# Substitutions in a nanobody against a CheY-like response regulator

The target was a Cyclobacteriaceae response regulator containing a CheY-like receiver domain and an HTH DNA-binding domain.

Target sequence: MENTKNVLIIEDEILIAEDLAFLLEDMGYRHIGIANNSEKALELFCNHQVDLVLCDININGDKDGIETVQVLLQYKKTPIIYISAFSDQKTVQRAIATSPSSFLTKPYNERSVQIAIDLAVANFSKNSLQLEENETYQKLTQREREIIALIAEGKTSSEIADRLYISPTTAAKHRNNILAKTGCNNTSEVIKLLYS

Starting nanobody, numbered sequentially along the chain: QVQLQESGGGLVQPGGSLRLSCAASGSTSSILVMGWYRQVPGKERELVATINTRGYTNFADSARGRFTISRGNAKNTVYLQMNNLKPEDTAVYYCWSLSLGRSPTTTWGQGTQVTVSS

Modelled complex:
């Protein structure tokens, strides 16, 4: 129970939301509830312990998912994963401006949901603001940053390759580029350099 | 529809205490959360403490253990008791509310200055 993350789902398509809730519970997460609009989302968020929010950008009502998250974050800073359709680029840019912890694109499956959650947790950690300000971290590509987050969670090289849909050779190449850019001899030193 | 009025700010020495109050008027039945933010010049407003209608509280790490938040008997007033004040607590403190309805909205007070200095 102490290690179980409590998740709030904000999604107005009830069958989609129920499928996502079922998937999350199978993965070992506990959902607090499903909110189909901003009012219900805020009511649930403010009255329960919420560790993570999965929020569809497009929801019905006066506020969309991004506007809803902006209000939530005024109340309590929490890891946010936006769910978006691939083709909605203008809306994705609005979402990025809120500094979300991660994105999840439709269609998704267990693996893509787990990757989005792993990234959200890693990016939101107590050191995530300090990490984004680190000059060495800023020299890294987005893919290299994704790999560092998974390393910080203790994932093996094979787990990293599998989760990112890349070959072990490609994962090794990214790791070597990280070491070269950071001046480190191994990934433990990288984590110490970036998270200290 | 909601209007917020702060009071209780002022000058205090380090280690001292102040009590801020905020009275809400207008469409107060829709208020879900009230609380306090603060702002140092040149920085963004940051959360200090909130209390919802069920009495649940939330605090920033810098305030936890030194500050308490409570609701008055009138239900539309919240108090922030600030103890063991430090120079870094110097800021403009804003009352804040979140109201539900057809669309959730937030409201800010005009702010009250708290200055902690010897």
């Amino acid at each position: 129970m102490e290690n179980t993350k409590n998740v709030l789902i904000i999604e107005d398509e009830i069958l989609i939301a129920e499928d996502l809730a079922f998937l999350l519970e199978d993965m070992g997460y506990r959902h607090i509830g499903i909110a189909n609009n901003s009012e219900k989302a805020l009511e649930l968020f403010c009255n329960h312990q919420v560790d993570l929010v999965l929020c569809d950008i497009n929801i019905n009502g006066d506020k969309d998912g991004i506007e809803t998250v902006q209000v939530l974050l005024q109340y309590k800073k929490t890891p946010i994963i936006y769910i978006s359709a691939f083709s909605d680029q203008k809306t994705v840019q609005r979402a990025i401006a809120t500094s979300p912890s991660s994105f999840l694109t439709k269609p998704y499956n267990e693996r893509s949901v787990q990757i989005a959650i792993d990234l959200a947790v890693a990016n939101f950690s107590k050191n995530s603001l300090q990490l984004e300000e680190n000059e060495t971290y800023q020299k890294l590509t987005q893919r290299e940053r994704e790999i560092i987050a998974l390393i910080a969670e203790g994932k093996t090289s094979s787990e990293i390759a599998d989760r990112l849909y890349i070959s072990p050779t490609t994962a090794a190449k990214h790791r070597n580029n990280i070491l070269a850019k950071t001046g480190c001899n191994n990934t433990s030193e990288v984590i110490k350099l970036l998270y200290s | 529809q909601v209007q917020l009025q702060e009071s209780g700010g002022g000058l205090v020495q380090p280690g001292g205490s102040l009590r801020l109050s905020c009275a809400a008027s207008g469409s107060t039945s829709s208020i879900l959360v009230m609380g306090w933010y603060r702002q140092v010049p040149g920085k963004e407003r940051e959360l200090v403490a909130t209390i919802n209608t069920r009495g649940y509280t939330n605090f920033a790490d810098s305030a936890r253990g030194r500050f308490t938040i409570s609701r008055g008997n009138a239900k539309n007033t919240v108090y922030l008791q600030m103890n063991n004040l430090k120079p870094e607590d110097t800021a403009v403190y804003y009352c804040w509310s979140l109201s539900l309805g057809r669309s959730p909205t937030t409201t800010w007070g005009q702010g009250t200055q708290v200055t902690v200095s010897s």

All structures and effects on binding below are a model's estimates, not measurements.

## L98F

L98F, in the binder's CDR3, was predicted to weaken binding. Neither the starting design nor this mutant could be placed reliably on the target, so no contacts explained the cost of the larger, aromatic side chain. The starting design remained the baseline.

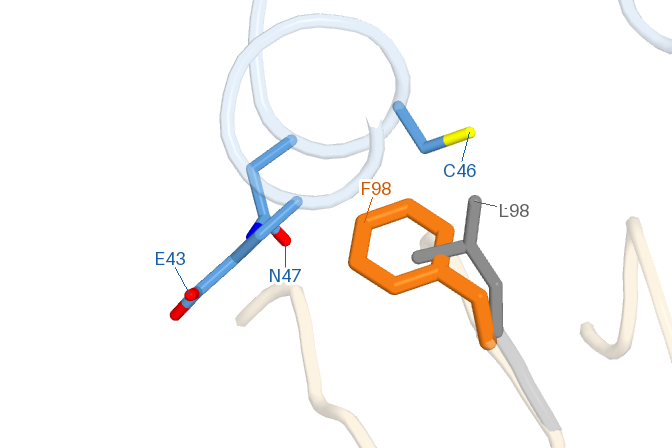
L98F near target E43, C46 and N47, with the old binder overlaid on the new pose, the old side chain gray, the new one orange and target residues blue. These views use one predicted model apiece and draw its polar contacts as dashes; the description keeps to bonds found in a majority of the models.

## I51V

Binding was evaluated for I51V, in CDR2, which helped greatly in the prediction. The binder now adopted a defined pose, yet V51 made no consistent contact with the target. The effect was presumably indirect: removing a methylene group may have changed how CDR2 settled against the body of the nanobody. This mutant became the baseline.

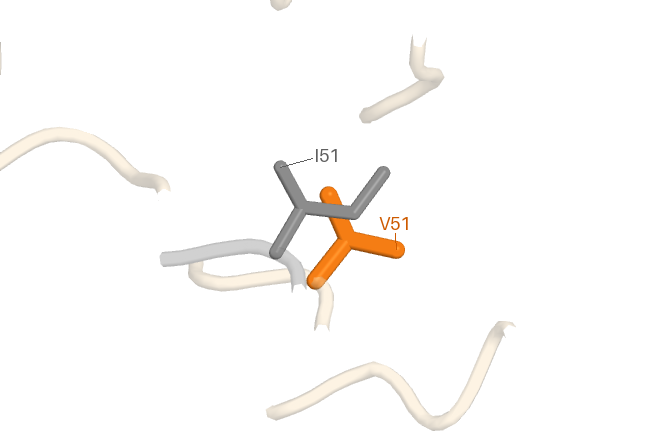
I51V, with no target residue near enough to be drawn.

## V33F

Carrying V33F, the modelled complex appeared far less stable than the baseline. In CDR1, V33 had rested against C46 and Y75, each on a helix of the target. With phenylalanine there, the model found no reliable pose, suggesting that the space beside these residues could not hold a ring. Valine was retained.

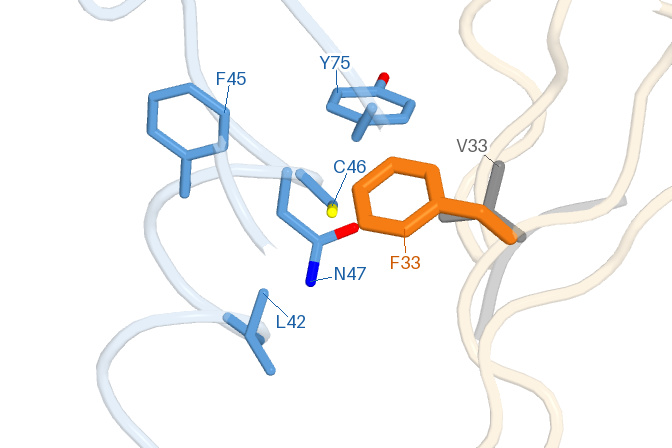
V33F overlaid on the earlier pose, near target L42, C46 and Y75.

## V33A

V33A was predicted to make the binder far more potent at binding the target. Alanine gave up valine's contact with target C46 but still touched Y75. Around it, binder L32 gained packing against target L42, N52 packed against Y75, and T50 formed a hydrogen bond to the Y75 backbone. Binder R54 lost its contact with target N47, and T106 its hydrogen bond to Q74.

A smaller side chain apparently let the neighboring residues seat more closely, which would also account for the result with phenylalanine. V33A joined the baseline.

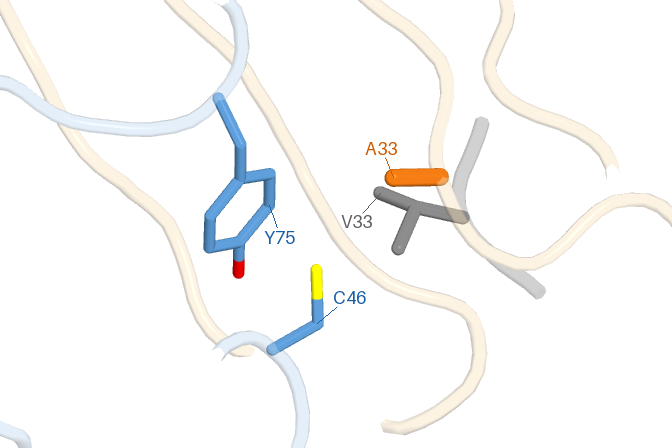
V33A beside target C46 and Y75.

## A33Q and N58S

The predicted affinity of the A33Q and N58S mutant came out far behind the baseline. A33 had touched target Y75, while N58, in CDR2, had hydrogen-bonded to Y75 and packed against both it and K76. The mutant had no dependable pose. Glutamine may have crowded position 33, and serine may have been too short at 58, but their effects could not be separated. Neither was kept.

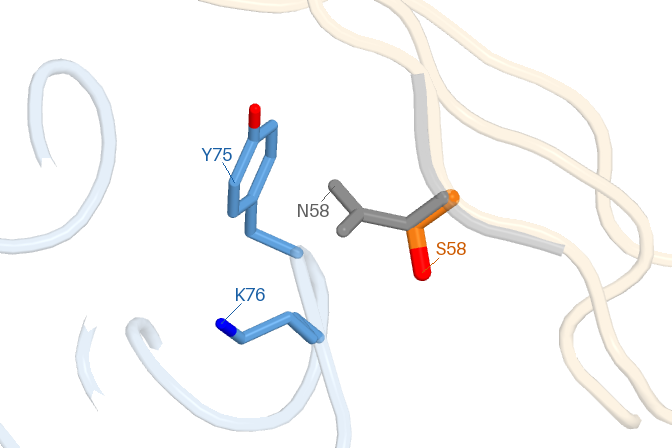
N58S overlaid on the earlier pose, beside target Y75 and K76.

## N58G and P104G

For N58G with P104G, the computed verdict was a large loss. G58 kept none of asparagine's steady contacts with target Y75 and K76. In CDR3, P104 had lain against target S38, L42 and K63, whereas glycine only grazed the latter two. Binder T50 also lost its hydrogen bond to the Y75 backbone, although R54 gained contact with target N47 and S103 with K63.

Glycine removes packing surface and loosens the backbone, and either substitution could have cost binding in this way. The baseline stood.

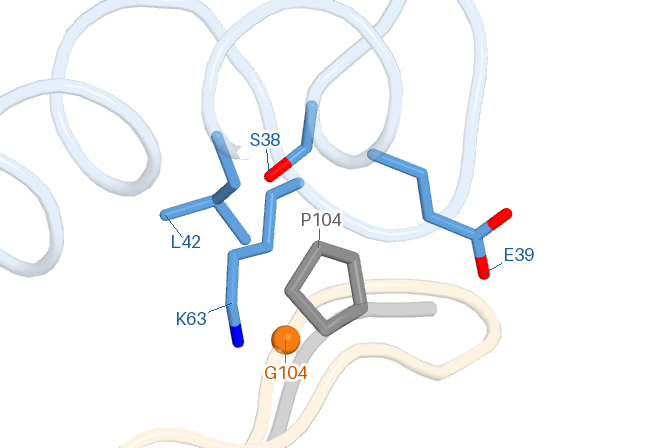
P104G with target S38, E39, L42 and K63.

## N52S and Y56N

Evaluated together, the CDR2 substitutions N52S and Y56N helped predicted binding. S52 preserved asparagine's hydrogen bond to the target C46 backbone and its packing on Y75, while adding packing on C46 and a hydrogen bond to N47. Y56 had only brushed target N47 and Y75. Its replacement, N56, hydrogen-bonded to the backbones of C46 and H48, packed against N47, and bonded to Y75 through its own backbone.

Elsewhere, binder L32 reached target E43, framework L47 met Y75, and R54 touched N47. Binder N58 lost its packing on Y75 and now bonded to that residue's backbone instead of its side chain. Compact polar residues seemed to suit the exposed backbone where the target helix ended, although neither substitution could be credited alone. Both entered the baseline.

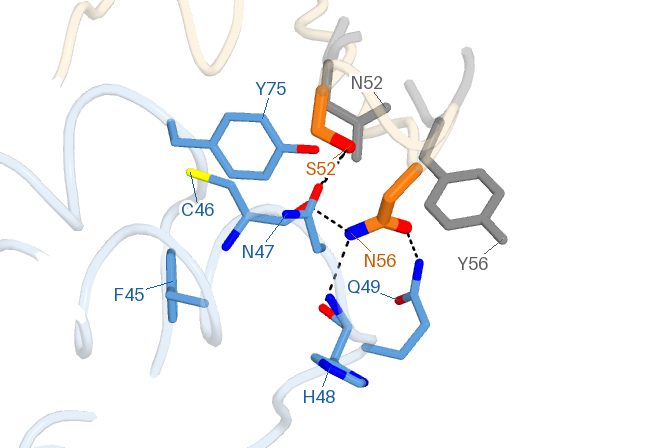
N52S and Y56N with target C46, N47, H48 and Y75.

## R54N and S103T

With R54N and S103T, the modelled complex appeared about as stable as the baseline. In CDR2, N54 packed against target N47 as arginine had. In CDR3, T103 hydrogen-bonded to target loop residue D62, which serine had simply touched, and binder N56 gained a hydrogen bond to Y75. These bonds brought no evident benefit, perhaps because exposed polar groups are already well satisfied by water. The baseline was unchanged.

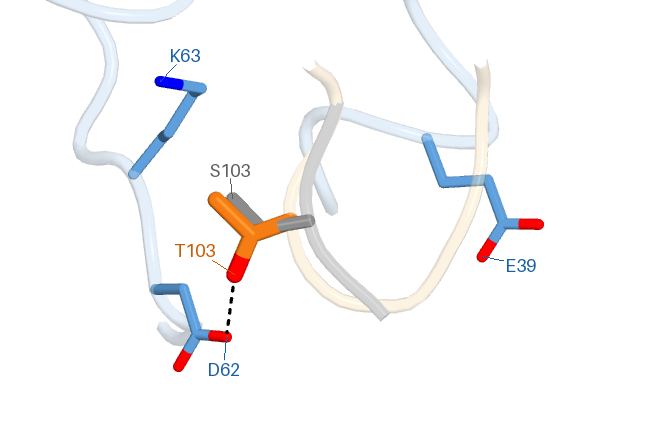
S103T near target E39, D62 and K63.

## S52Y

S52Y was expected to leave the binder far less potent at binding the target. Serine had fitted against target C46 and Y75 while hydrogen-bonding to N47 and the C46 backbone. With tyrosine, no trustworthy pose emerged. Both side chains carry a hydroxyl, but tyrosine holds it beyond a bulky ring that probably could not fit here. S52 stayed.

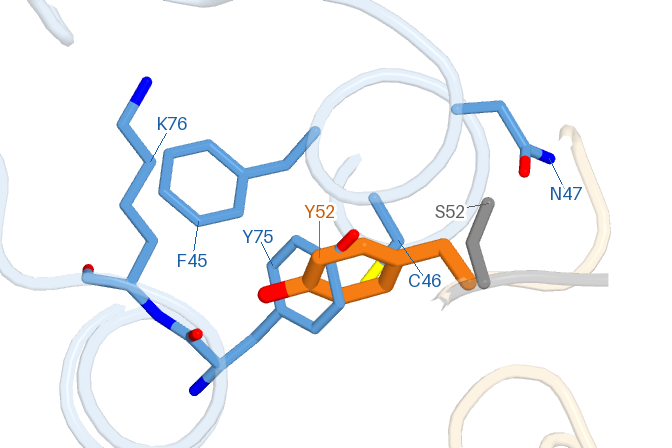
S52Y overlaid on the earlier pose, near target C46, N47 and Y75.

## R54H

The computed affinity of the R54H mutant came out roughly even with the baseline. Histidine maintained arginine's packing against target N47 and added a hydrogen bond to it. Arginine's length and permanent charge thus seemed dispensable, while the new bond offered no clear advantage. The substitution was not carried forward.

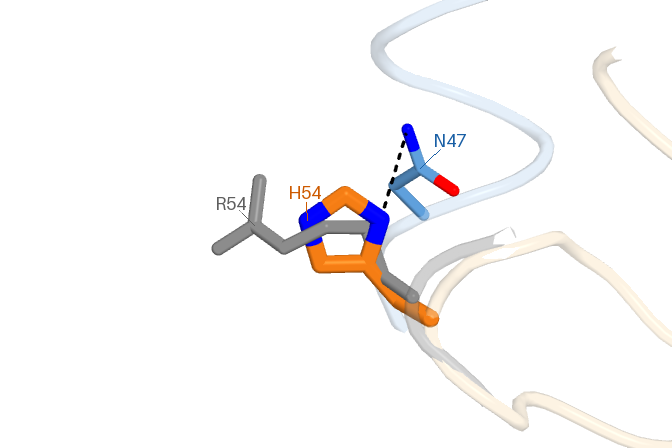
R54H beside target N47.

## N56S and T106Y

The predicted verdict on N56S with T106Y was a loss. S56 kept the bond from its own backbone to target Y75, but lost asparagine's packing on N47 and its bonds to the C46 and H48 backbones. In CDR3, T106 had scarcely reached target V71 and Q74; tyrosine packed against both and hydrogen-bonded to Q74.

The backbone of binder P104 also gained a bond to target K63, but binder L47 parted from Y75, and L100 from L42. The lost packing may have outweighed the additions, though which substitution was responsible remained unclear. Neither was adopted.

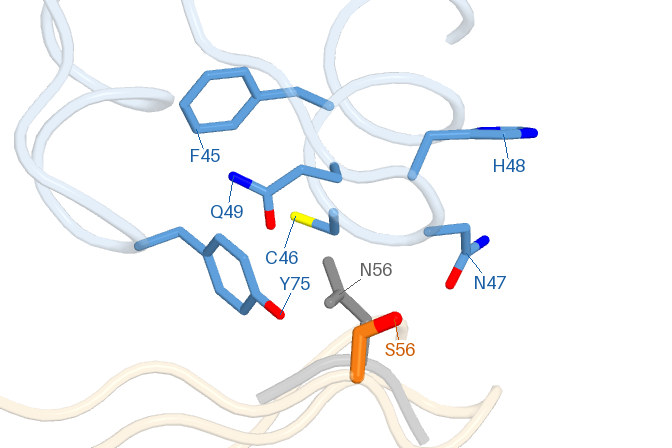
N56S with target C46, N47, H48 and Y75.

## N56V

On evaluation, N56V neither helped nor hurt predicted binding appreciably. Valine could not reproduce asparagine's hydrogen bonds to the target C46 and H48 backbones, but it preserved the packing on N47 and the bond from its own backbone to Y75. The backbone of binder S52 gained a bond to Y75, and N58 traded its bond to the Y75 backbone for bonding and packing with the side chain.

Asparagine's side-chain bonds therefore appeared replaceable, possibly because its neighbors compensated. The baseline kept N56.

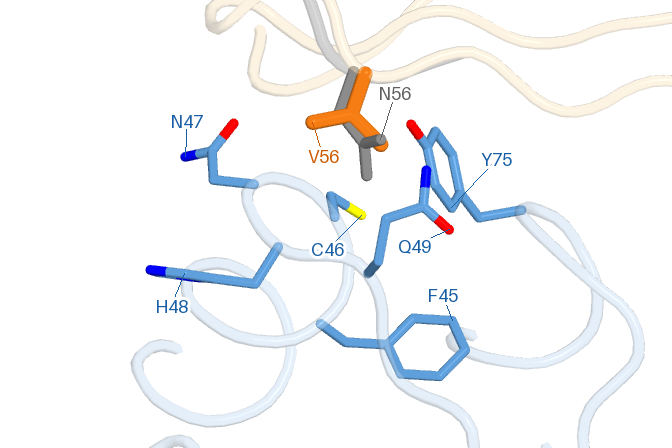
N56V with target C46, N47, H48 and Y75.

## T50R

Carrying T50R, in CDR2, the predicted complex looked far less stable than the baseline. Like threonine, arginine packed against target Y75 and hydrogen-bonded to its backbone, and it even added a bond to the side chain. However, the pose shifted. Binder S52, T53 and R54 made new contacts with target N47, while framework Y37 lost its bond to the Q74 backbone, L47 left Y75, and S52 lost its packing on C46.

The long side chain seemed to gain its local bond by displacing the surrounding interface. T50 was retained.

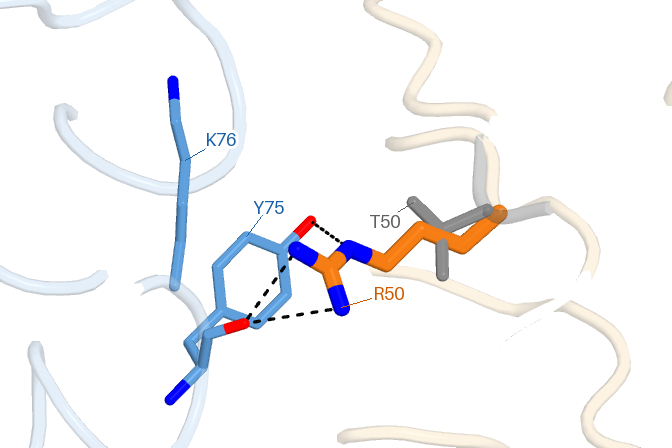
T50R beside target Y75 and K76, with the old binder overlaid on the new pose.

## T53I and N56P

Together, the CDR2 substitutions T53I and N56P were predicted to leave the binder about equally potent. Isoleucine, like threonine, made only glancing contact with target N47. Proline gave up asparagine's bonds to the C46 and H48 backbones and its packing on N47, lying instead against target loop residues H48 and Q49. The bond from its backbone to Y75 persisted, and the backbone of binder S52 added another.

As with valine, nonpolar packing at 56 appeared to be an adequate alternative. The baseline did not change.

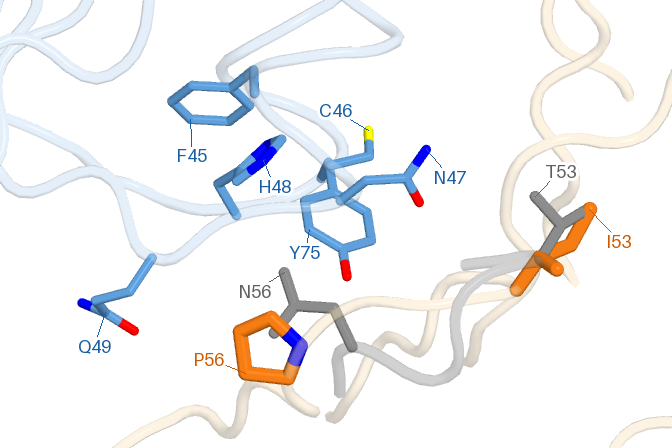
T53I and N56P with target N47, H48, Q49 and Y75.

## T50S and S52G

In modelled affinity, the T50S and S52G mutant came out behind the baseline. S50 reproduced threonine's packing on target Y75 and its bond to that residue's backbone. G52 bonded to Y75 through its own backbone but lost all of serine's side-chain contacts with C46, N47 and Y75. Binder T53 gained a bond to N47, N58 switched from the Y75 backbone to its side chain, and L47 lost contact with Y75.

Removing the serine side chain at 52 was a plausible cause, but T50S could have contributed. Both were set aside.

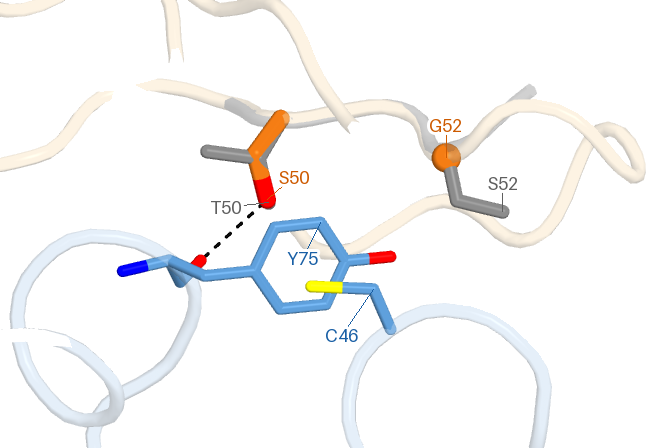
T50S and S52G near target C46 and Y75, with the old binder overlaid on the new pose.

## R54T

For R54T, the computed verdict was essentially neutral. Threonine packed against target N47 as arginine had and added a hydrogen bond to it, while binder N56 gained one to Y75. As with histidine and asparagine, position 54 seemed indifferent to which polar side chain met N47. R54 remained in the baseline.

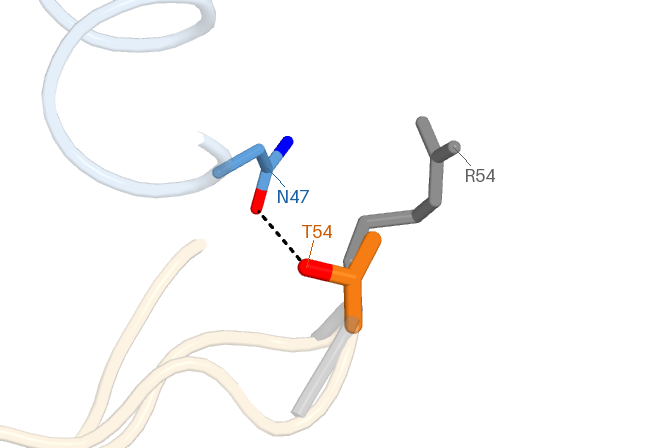
R54T beside target N47.

## N58M

When N58M was evaluated, it hurt predicted binding greatly. Methionine still packed against target K76 but lacked the amide with which asparagine had bonded to the Y75 backbone. Binder L47 also lost its contact with Y75. This single substitution suggested that position 58 needed a polar group able to reach Y75, consistent with the earlier serine and glycine double mutants. N58 was kept.

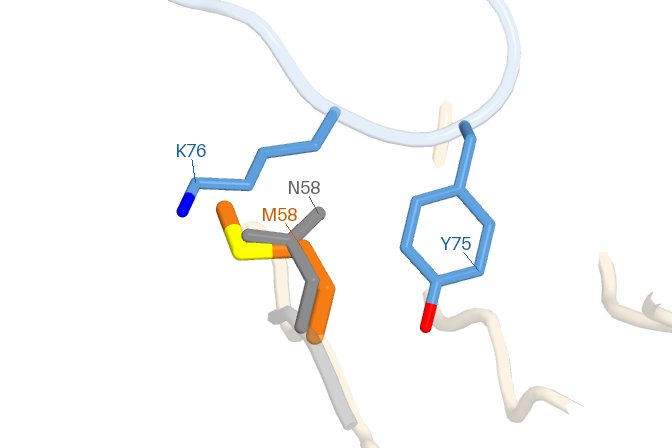
N58M beside target Y75 and K76.

## The resulting design

The best design carried V33A, I51V, N52S and Y56N. It was predicted to bind far better than the starting nanobody, and its interface was modelled with confidence.

Final sequence: QVQLQESGGGLVQPGGSLRLSCAASGSTSSILAMGWYRQVPGKERELVATVSTRGNTNFADSARGRFTISRGNAKNTVYLQMNNLKPEDTAVYYCWSLSLGRSPTTTWGQGTQVTVSS

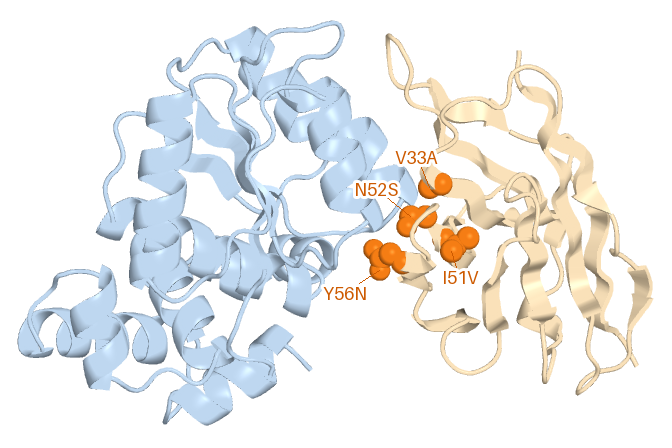
The final complex, with the target pale blue, the binder pale orange and side chains that differ from the start shown as orange spheres.

## What the target wants from a binder

The predictions favored a close fit around target Y75, supplied by binder A33, L47, T50, S52, N56, N58 and W96. Beside it, binder Y37 and W96 hydrogen-bonded to target Q74, L98 covered V71, and L32, L100 and P104 presented nonpolar surfaces to L42. Most of these supporting positions were not varied individually.

The preferred side chains were alanine at binder position 33, threonine at 50, serine at 52 to meet target C46 and N47, and asparagine at 58 to hydrogen-bond with Y75. Valine was favored at 51 despite making no steady target contact. Position 54 accepted varied polar residues, and 56 accepted asparagine, valine or, alongside T53I, proline, each packing on the target's N47 to Q49 stretch.

The predictions argued against bulk at 33, 50 and 52, against losing the amide at 58 and, less firmly, against glycine at 52 or 104. Extra hydrogen bonds at the edge brought little predicted benefit, and preserving the fit around target Y75 appeared to matter more.